# Reading a Binding Site: An Antibody Against a Rap1a/Tai Family Immunity Protein

The target is a Rap1a/Tai family immunity protein from Bradyrhizobium, and the sequence shown may be one domain of it. The binder is an antibody Fv, a VH domain paired with a VL domain. Every structure and every outcome here comes from a prediction model, and no experiment has tested any of them.

Target: MLAHWGPAHAWNSASNLSGYCSTLIEELDKGVAPLSYRSVVCVTYFQGVGDALTKQAGANPASRCMADRYLNLDDLRHPRIFQEYLAKHPGRLDDVASDVIRDALEEACRQ

Starting design, VH then VL: VH: QVQLQESGPGLVKPSETLSLTCTVSGYTMSHGIFENWIRQPFGKGLEWMGYIVYGDLVIFNPSLKNRVTISRDTSKNQFSLKLSSVTAADTAVYYCARNEPPIGMDYWGQGTTVTVSS VL: DIQMTQSPSSLSASVGDRVTITCRASQDIINDLNWYQQKPGKAPKLLIYYASSLYSGVPSRFSGSGSGTDYTFTISSLQPEDIATYFCQQTYSDPLTFGGGTKLEIK

Residues are counted sequentially along each chain, not by an antibody numbering scheme.

## How the starting design sits

The binder sits mainly on target helix residues between Y37 and D51. Target Y37 is the hub: VH residues F34, Y51, N99 and P101 reach it, as do VL residues T91, D94 and L96. VH F34 also covers the greasy patch of V40 and V41. At one edge, VH H31 hydrogen-bonds to Q47 and D51. At the other, VL D32 forms a salt bridge with R38.

Each candidate below changes the current parent, meaning the best design so far. A candidate predicted to be better becomes the next parent.

## The VL loops and the first VH loop

Could Y to R at position 55 and L to P at position 96, both in VL, give the binder a tighter hold on the target? In the parent, Y55 has no steady target contact, while L96 rests against Y37.

Result: No, a looser hold is predicted, so the parent stays. The model places neither new side chain with confidence. Losing leucine's greasy contact with Y37 may contribute, but the two substitutions came together and can't be separated.

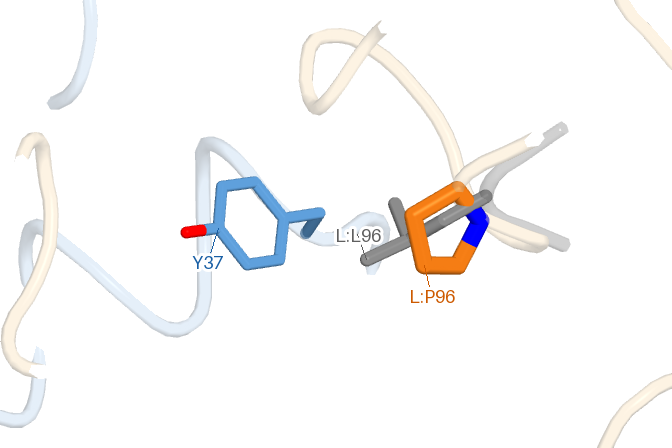
VL L to P at position 96, near target Y37; the old side chain is gray, the new one orange and the target's residues blue. Only one of the repeated predictions is pictured each time, with dashes for its possible hydrogen bonds; some don't hold up in repeat predictions, and the text doesn't count them.

Imagine a candidate that differs from the parent only by H to F at position 31 of VH and D to H at position 94 of VL. How would its affinity compare? H31 hydrogen-bonds to Q47 and D51 and also touches G48. The D94 side chain hydrogen-bonds to the backbone of Y37 and lies against that residue.

Result: Higher affinity than the parent is predicted, and this candidate becomes the new parent. The binder shifts on the target. F31 now touches Y45 and G48, while the H94 side chain bonds to the backbone of L35 and touches S36 and Y37. VH Y51 gains V40, and VH Y54 gains Q47 and a backbone hydrogen bond to T44, though G32 loses its own backbone bond there. An aromatic ring beside Y45 plausibly suits position 31, but the gain belongs to the pair.

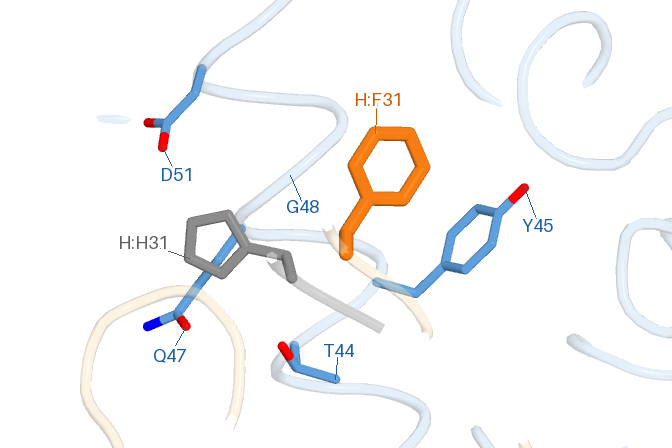
VH H to F at position 31, with target residues T44, Y45, Q47, G48 and D51.

## The second VH loop and the VL face

With respect to the target, is the candidate with Y to H at position 54 of VH and S to T at position 53 of VL predicted to improve on the parent? Y54 touches Q47, G48 and D51, hydrogen-bonds to D51, and makes a backbone hydrogen bond to T44. S53 has no steady target contact.

Result: No, the two are predicted to be roughly equal, and the parent stays. H54 keeps Q47 and the bond to D51 but gives up G48 and the backbone bond. T53 still touches nothing. Keeping a polar partner for D51 may be what holds the result level.

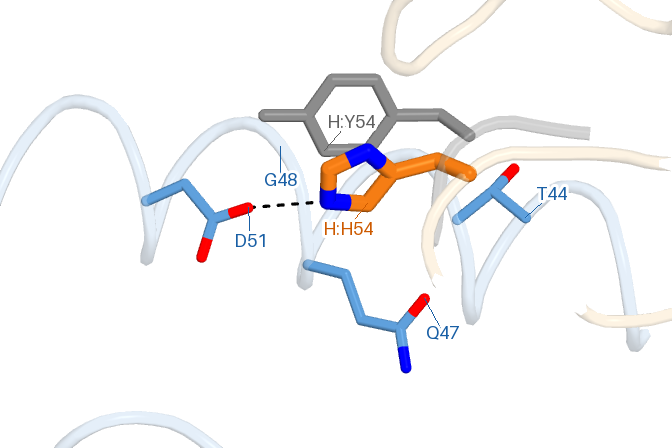
VH Y to H at position 54, with target residues T44, Q47, G48 and D51.

Do I to Y at position 30 and D to A at position 32, both in VL, reduce the binder's affinity for the target? I30 has no steady contact here, while D32 holds its salt bridge with R38.

Result: No, they are predicted to leave it about as it is, and the parent stays. Neither new residue makes a steady contact, so the salt bridge is simply gone. Elsewhere, VH V53 gains V40 and VH F34 loses T44. The contacts don't show why losing a charge pair costs so little.

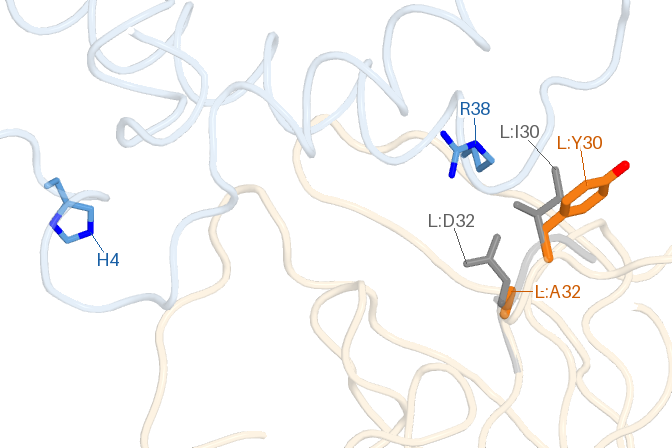
VL D to A at position 32 and I to Y at position 30, with target residues H4 and R38.

Could I to V at position 103 of VH and T to R at position 91 of VL give a tighter hold? I103 rests on W11, and T91 on Y37.

Result: No, the hold is predicted to stay similar, and the parent is unchanged. V103 no longer reaches W11, as might be expected of a shorter side chain, while R91 still touches Y37. VH F34 also loses T44, and VL D32 loses its salt bridge with R38.

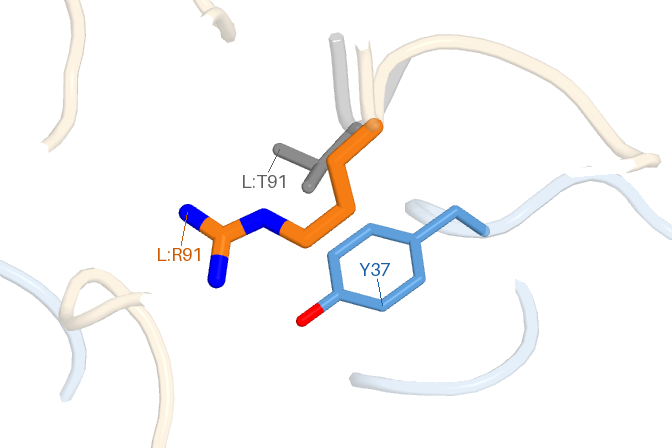
VL T to R at position 91, beside target Y37.

## The T44 and Y45 shoulder

Picture a candidate that departs from the parent only by G to L at position 32 of VH and S to D at position 93 of VL. How would its affinity for the target compare? G32 has no steady contact in this parent, and S93 only grazes Y37.

Result: Higher affinity than the parent is predicted, and the candidate is carried forward. L32 now covers T44 and Y45, D93 touches S36, and VL D32 touches R38. In exchange, F34 loses T44 and Y54 loses its backbone bond to T44. Leucine probably helps by offering a greasy side chain where glycine has none, though D93 may share the credit.

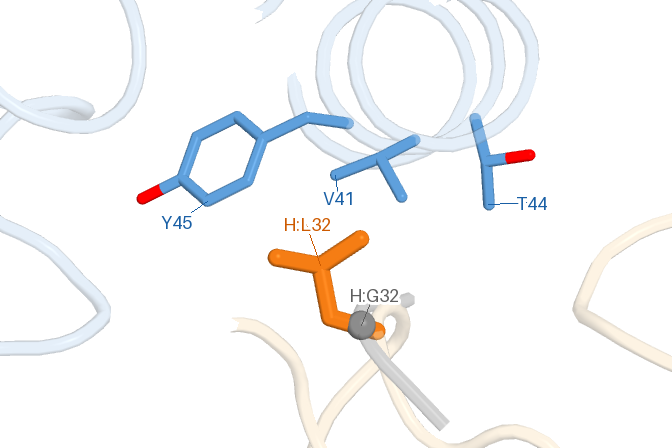
VH G to L at position 32, with target residues V41, T44 and Y45.

Is the candidate with V to W at position 53 and Y to L at position 54, both in VH, predicted to be an improvement on the parent? V53 touches T44. Y54 touches Q47, G48 and D51 and hydrogen-bonds to D51.

Result: No, a large step backward is predicted, and the parent stays. W53 spreads over V40, V43 and T44, but L54 keeps only Q47. The pose shifts: F31 gains D51 and F34 gains T44, while L32 loses Y45, F34 loses V41 and E100 loses W11. Leucine cannot hydrogen-bond to D51 through its side chain, which may be part of the cost.

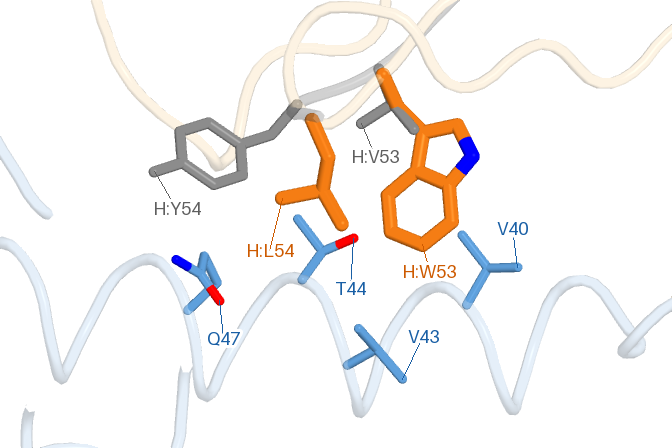
VH Y to L at position 54 and V to W at position 53, the old binder laid onto the new pose, with target residues V40, V43, T44 and Q47.

## From D51 across to Y37

Do Y to F at position 54 and E to K at position 100, both in VH, reduce the binder's affinity for the target? Y54 has the same contacts as before, including its hydrogen bond to D51, and E100 rests on W11.

Result: Yes, they are predicted to reduce it, and the parent stays. F54 still touches Q47 and D51 but has no hydroxyl, so the hydrogen bond disappears. K100 makes no steady contact. The missing bond is a likely contributor, though the loss at position 100 may matter too.

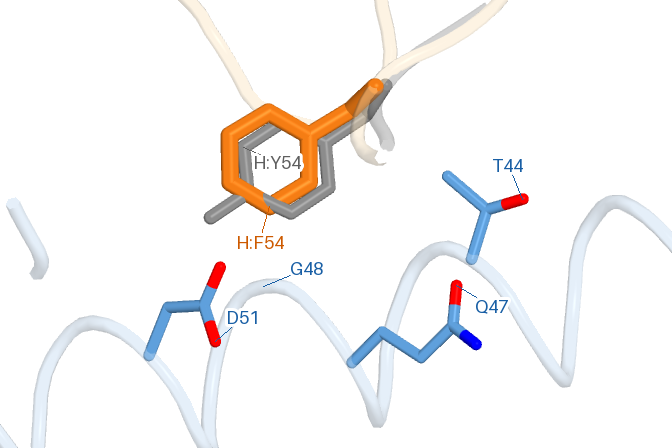
VH Y to F at position 54, with target residues T44, Q47, G48 and D51.

Could Y to H at position 51 of VH and S to G at position 53 of VL tighten the hold? Y51 lies against Y37, and S53 has no steady contact.

Result: No, a looser hold is predicted, and the parent stays. H51 still touches Y37, G53 touches nothing, and VL H94 even gains V40. The listed contacts don't explain the loss. Histidine's smaller, more polar ring may simply be a poorer partner for Y37.

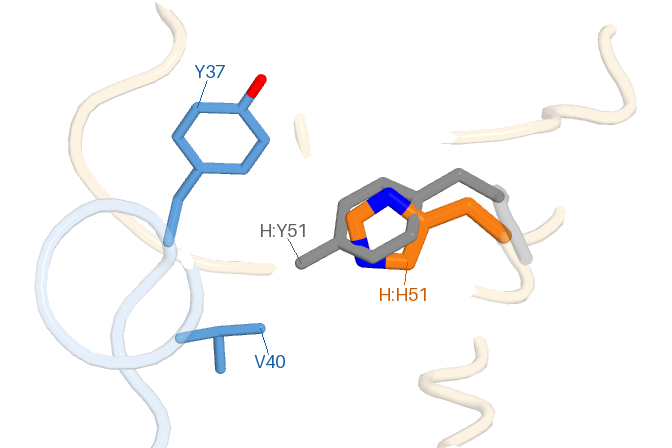
VH Y to H at position 51, with target residues Y37 and V40.

Suppose the only differences from the parent are S to F at position 30 of VH and H to M at position 94 of VL. How would affinity compare? S30 just grazes W11. The H94 side chain hydrogen-bonds to the backbone of L35 and touches Y37.

Result: Much lower affinity than the parent is predicted, and the parent stays. F30 finds no steady contact, M94 keeps only Y37, and L32 loses T44. Methionine cannot replace histidine's hydrogen bond, which plausibly accounts for some of the drop.

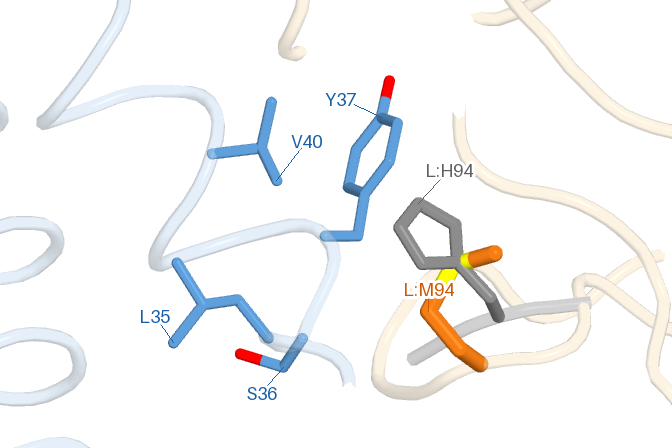
VL H to M at position 94, with target residues L35, S36, Y37 and V40.

## The D51 edge and the Y37 hub

Is the candidate with G to R at position 55 of VH and T to H at position 91 of VL predicted to improve on the parent? G55 barely meets Q47, and T91 touches Y37.

Result: Yes, an improvement is predicted, and this candidate becomes the parent. R55 touches Q47 and forms a salt bridge with D51, while H91 stays on Y37. Y54 gains T44, P101 gains Y20, and VL Y92 gains a backbone-to-backbone hydrogen bond with R38; V53 loses T44. The new pairing of opposite charges is a likely reason, but H91 arrived with it.

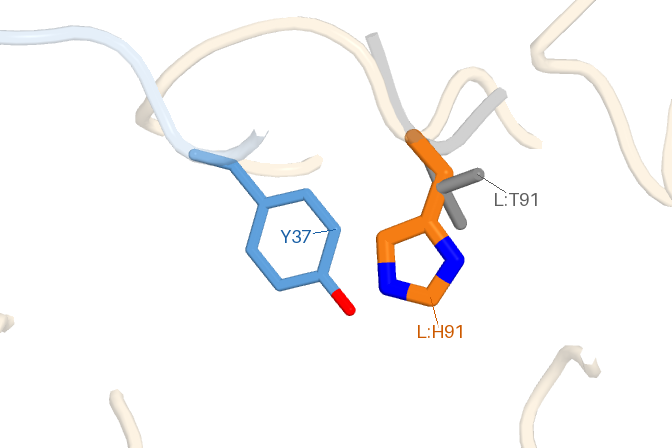
VL T to H at position 91, beside target Y37.

Do F to L at position 34 and Y to H at position 51, both in VH, reduce affinity for the target? F34 covers Y37, V40 and V41, and Y51 lies on Y37.

Result: Yes, a large reduction is predicted, and the parent stays. L34 loses V41, and H51 keeps Y37. The pose shifts: V53 gains V40, but P101 loses Y20, VL I30 loses R38 and VL Y92 loses a backbone bond with Y37. Giving up two aromatic side chains that face Y37 may loosen the center of the interface.

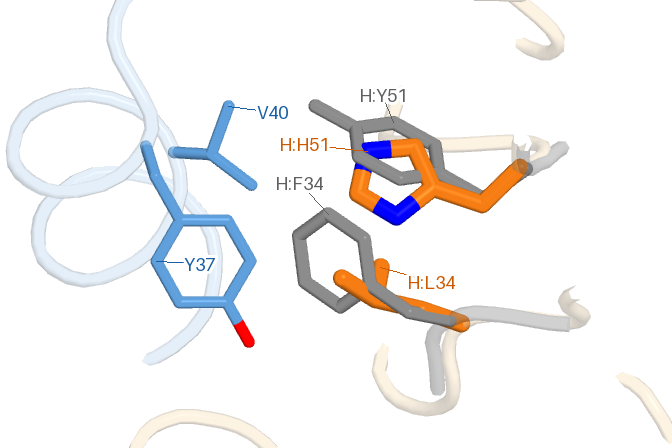
VH F to L at position 34 and Y to H at position 51, the old binder laid onto the new pose, with target residues Y37 and V40.

## The third VH loop and its VL neighbors

Could N to R at position 99 of VH and H to V at position 91 of VL give the binder a tighter hold? N99 hydrogen-bonds to Y37, and H91 touches the same residue.

Result: No, a much looser hold is predicted, and the parent stays. R99 keeps the hydrogen bond and adds contact with Y37, and V91 still touches it. The damage shows nearby: VL H94 loses both its bond to the L35 backbone and S36, and VL I30 loses R38. Arginine's extra bulk may disturb the surroundings.

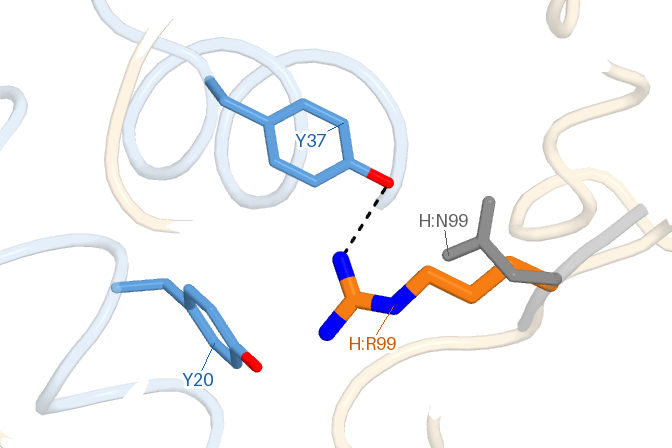
VH N to R at position 99, with target residues Y20 and Y37.

Take a candidate identical to the parent except for V to Y at position 53 of VH and Y to L at position 50 of VL. How would its affinity compare? V53 only grazes T44, while Y50 hydrogen-bonds to R38.

Result: Lower affinity than the parent is predicted, and the parent stays. Y53 reaches V40, and L50 turns up against W11. P101 trades Y20 for Y37, VL D32 bonds to Y20, VL Y49 gains W11, and VL I30 loses R38. Leucine cannot hydrogen-bond to R38 through its side chain, which may outweigh the new contacts.

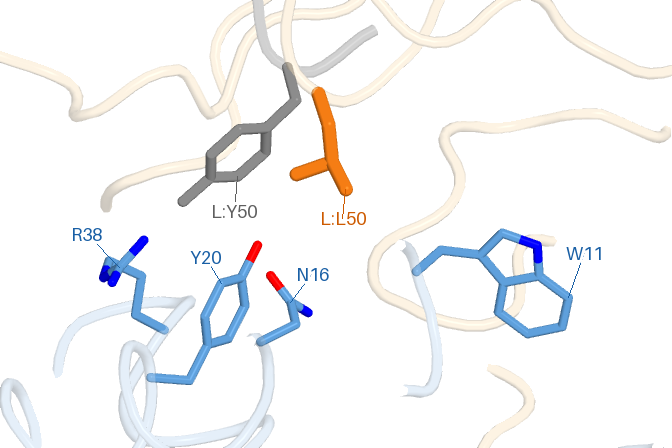
VL Y to L at position 50, with target residues W11, N16, Y20 and R38.

Is the candidate with P to F at position 101 of VH and Y to F at position 49 of VL predicted to be an improvement? P101 touches Y20 and V41, and Y49 has no steady contact.

Result: No, a step backward is predicted, and the parent stays. F101 adds Y37 to its contacts, and F49 still has none. The pose shifts: L32 gains a backbone bond to T44, and Y51 and L57 gain V40, but F34 loses V41 and Y54 loses T44 and G48. The larger ring may push neighbors out of place.

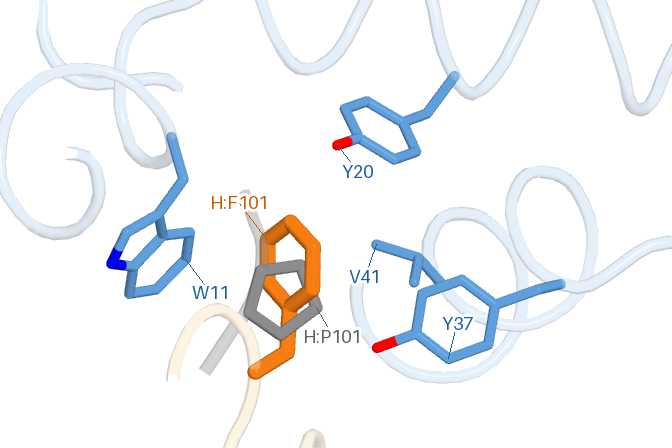
VH P to F at position 101, with target residues W11, Y20, Y37 and V41.

## The best design

The overall best is the candidate that brought in R55 in VH and H91 in VL. It also carries F31 and L32 in VH, and D93 and H94 in VL. It is predicted to bind far better than the starting design, with a confidently modelled interface.

Final design, VH then VL: VH: QVQLQESGPGLVKPSETLSLTCTVSGYTMSFLIFENWIRQPFGKGLEWMGYIVYRDLVIFNPSLKNRVTISRDTSKNQFSLKLSSVTAADTAVYYCARNEPPIGMDYWGQGTTVTVSS VL: DIQMTQSPSSLSASVGDRVTITCRASQDIINDLNWYQQKPGKAPKLLIYYASSLYSGVPSRFSGSGSGTDYTFTISSLQPEDIATYFCQQHYDHPLTFGGGTKLEIK

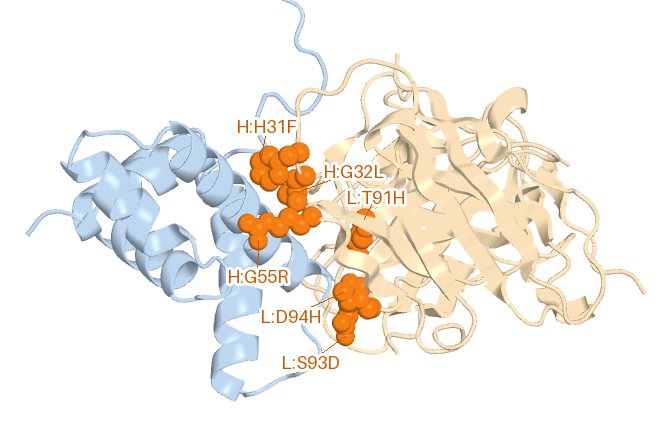
The whole final complex, target pale blue and binder pale orange, with the side chains that differ from the start as orange spheres.

## What this target wants from a binder

Around target Y37, the predictions favor keeping aromatic F34 and Y51 in VH. Histidine at 51 appears only in weaker candidates, though always with another substitution. N99 and P101 are best left alone, since larger replacements there fare worse even when they add contacts.

Near Y45 and D51, the predictions favor greasy side chains at VH 31 and 32, a hydrogen-bonding side chain at 54, and a positive charge at 55. Avoid leucine or phenylalanine at 54; histidine there looks tolerable. Bulky aromatics at 53 bring new contacts but no predicted gain.

On the VL side, H94 is favored for its bond to the L35 backbone, and Y50 for its bond to R38. D32 also pairs with R38, yet its removal is predicted to cost little. Position 91 accepts several side chains that touch Y37, so its own share remains unclear. Proline at 96 is best avoided, with the caution that it was tried only alongside another substitution.

The broader lesson is that contact alone is a poor guide: the predictions favor side chains that satisfy the target's charged and polar groups without disturbing the neighbors around Y37.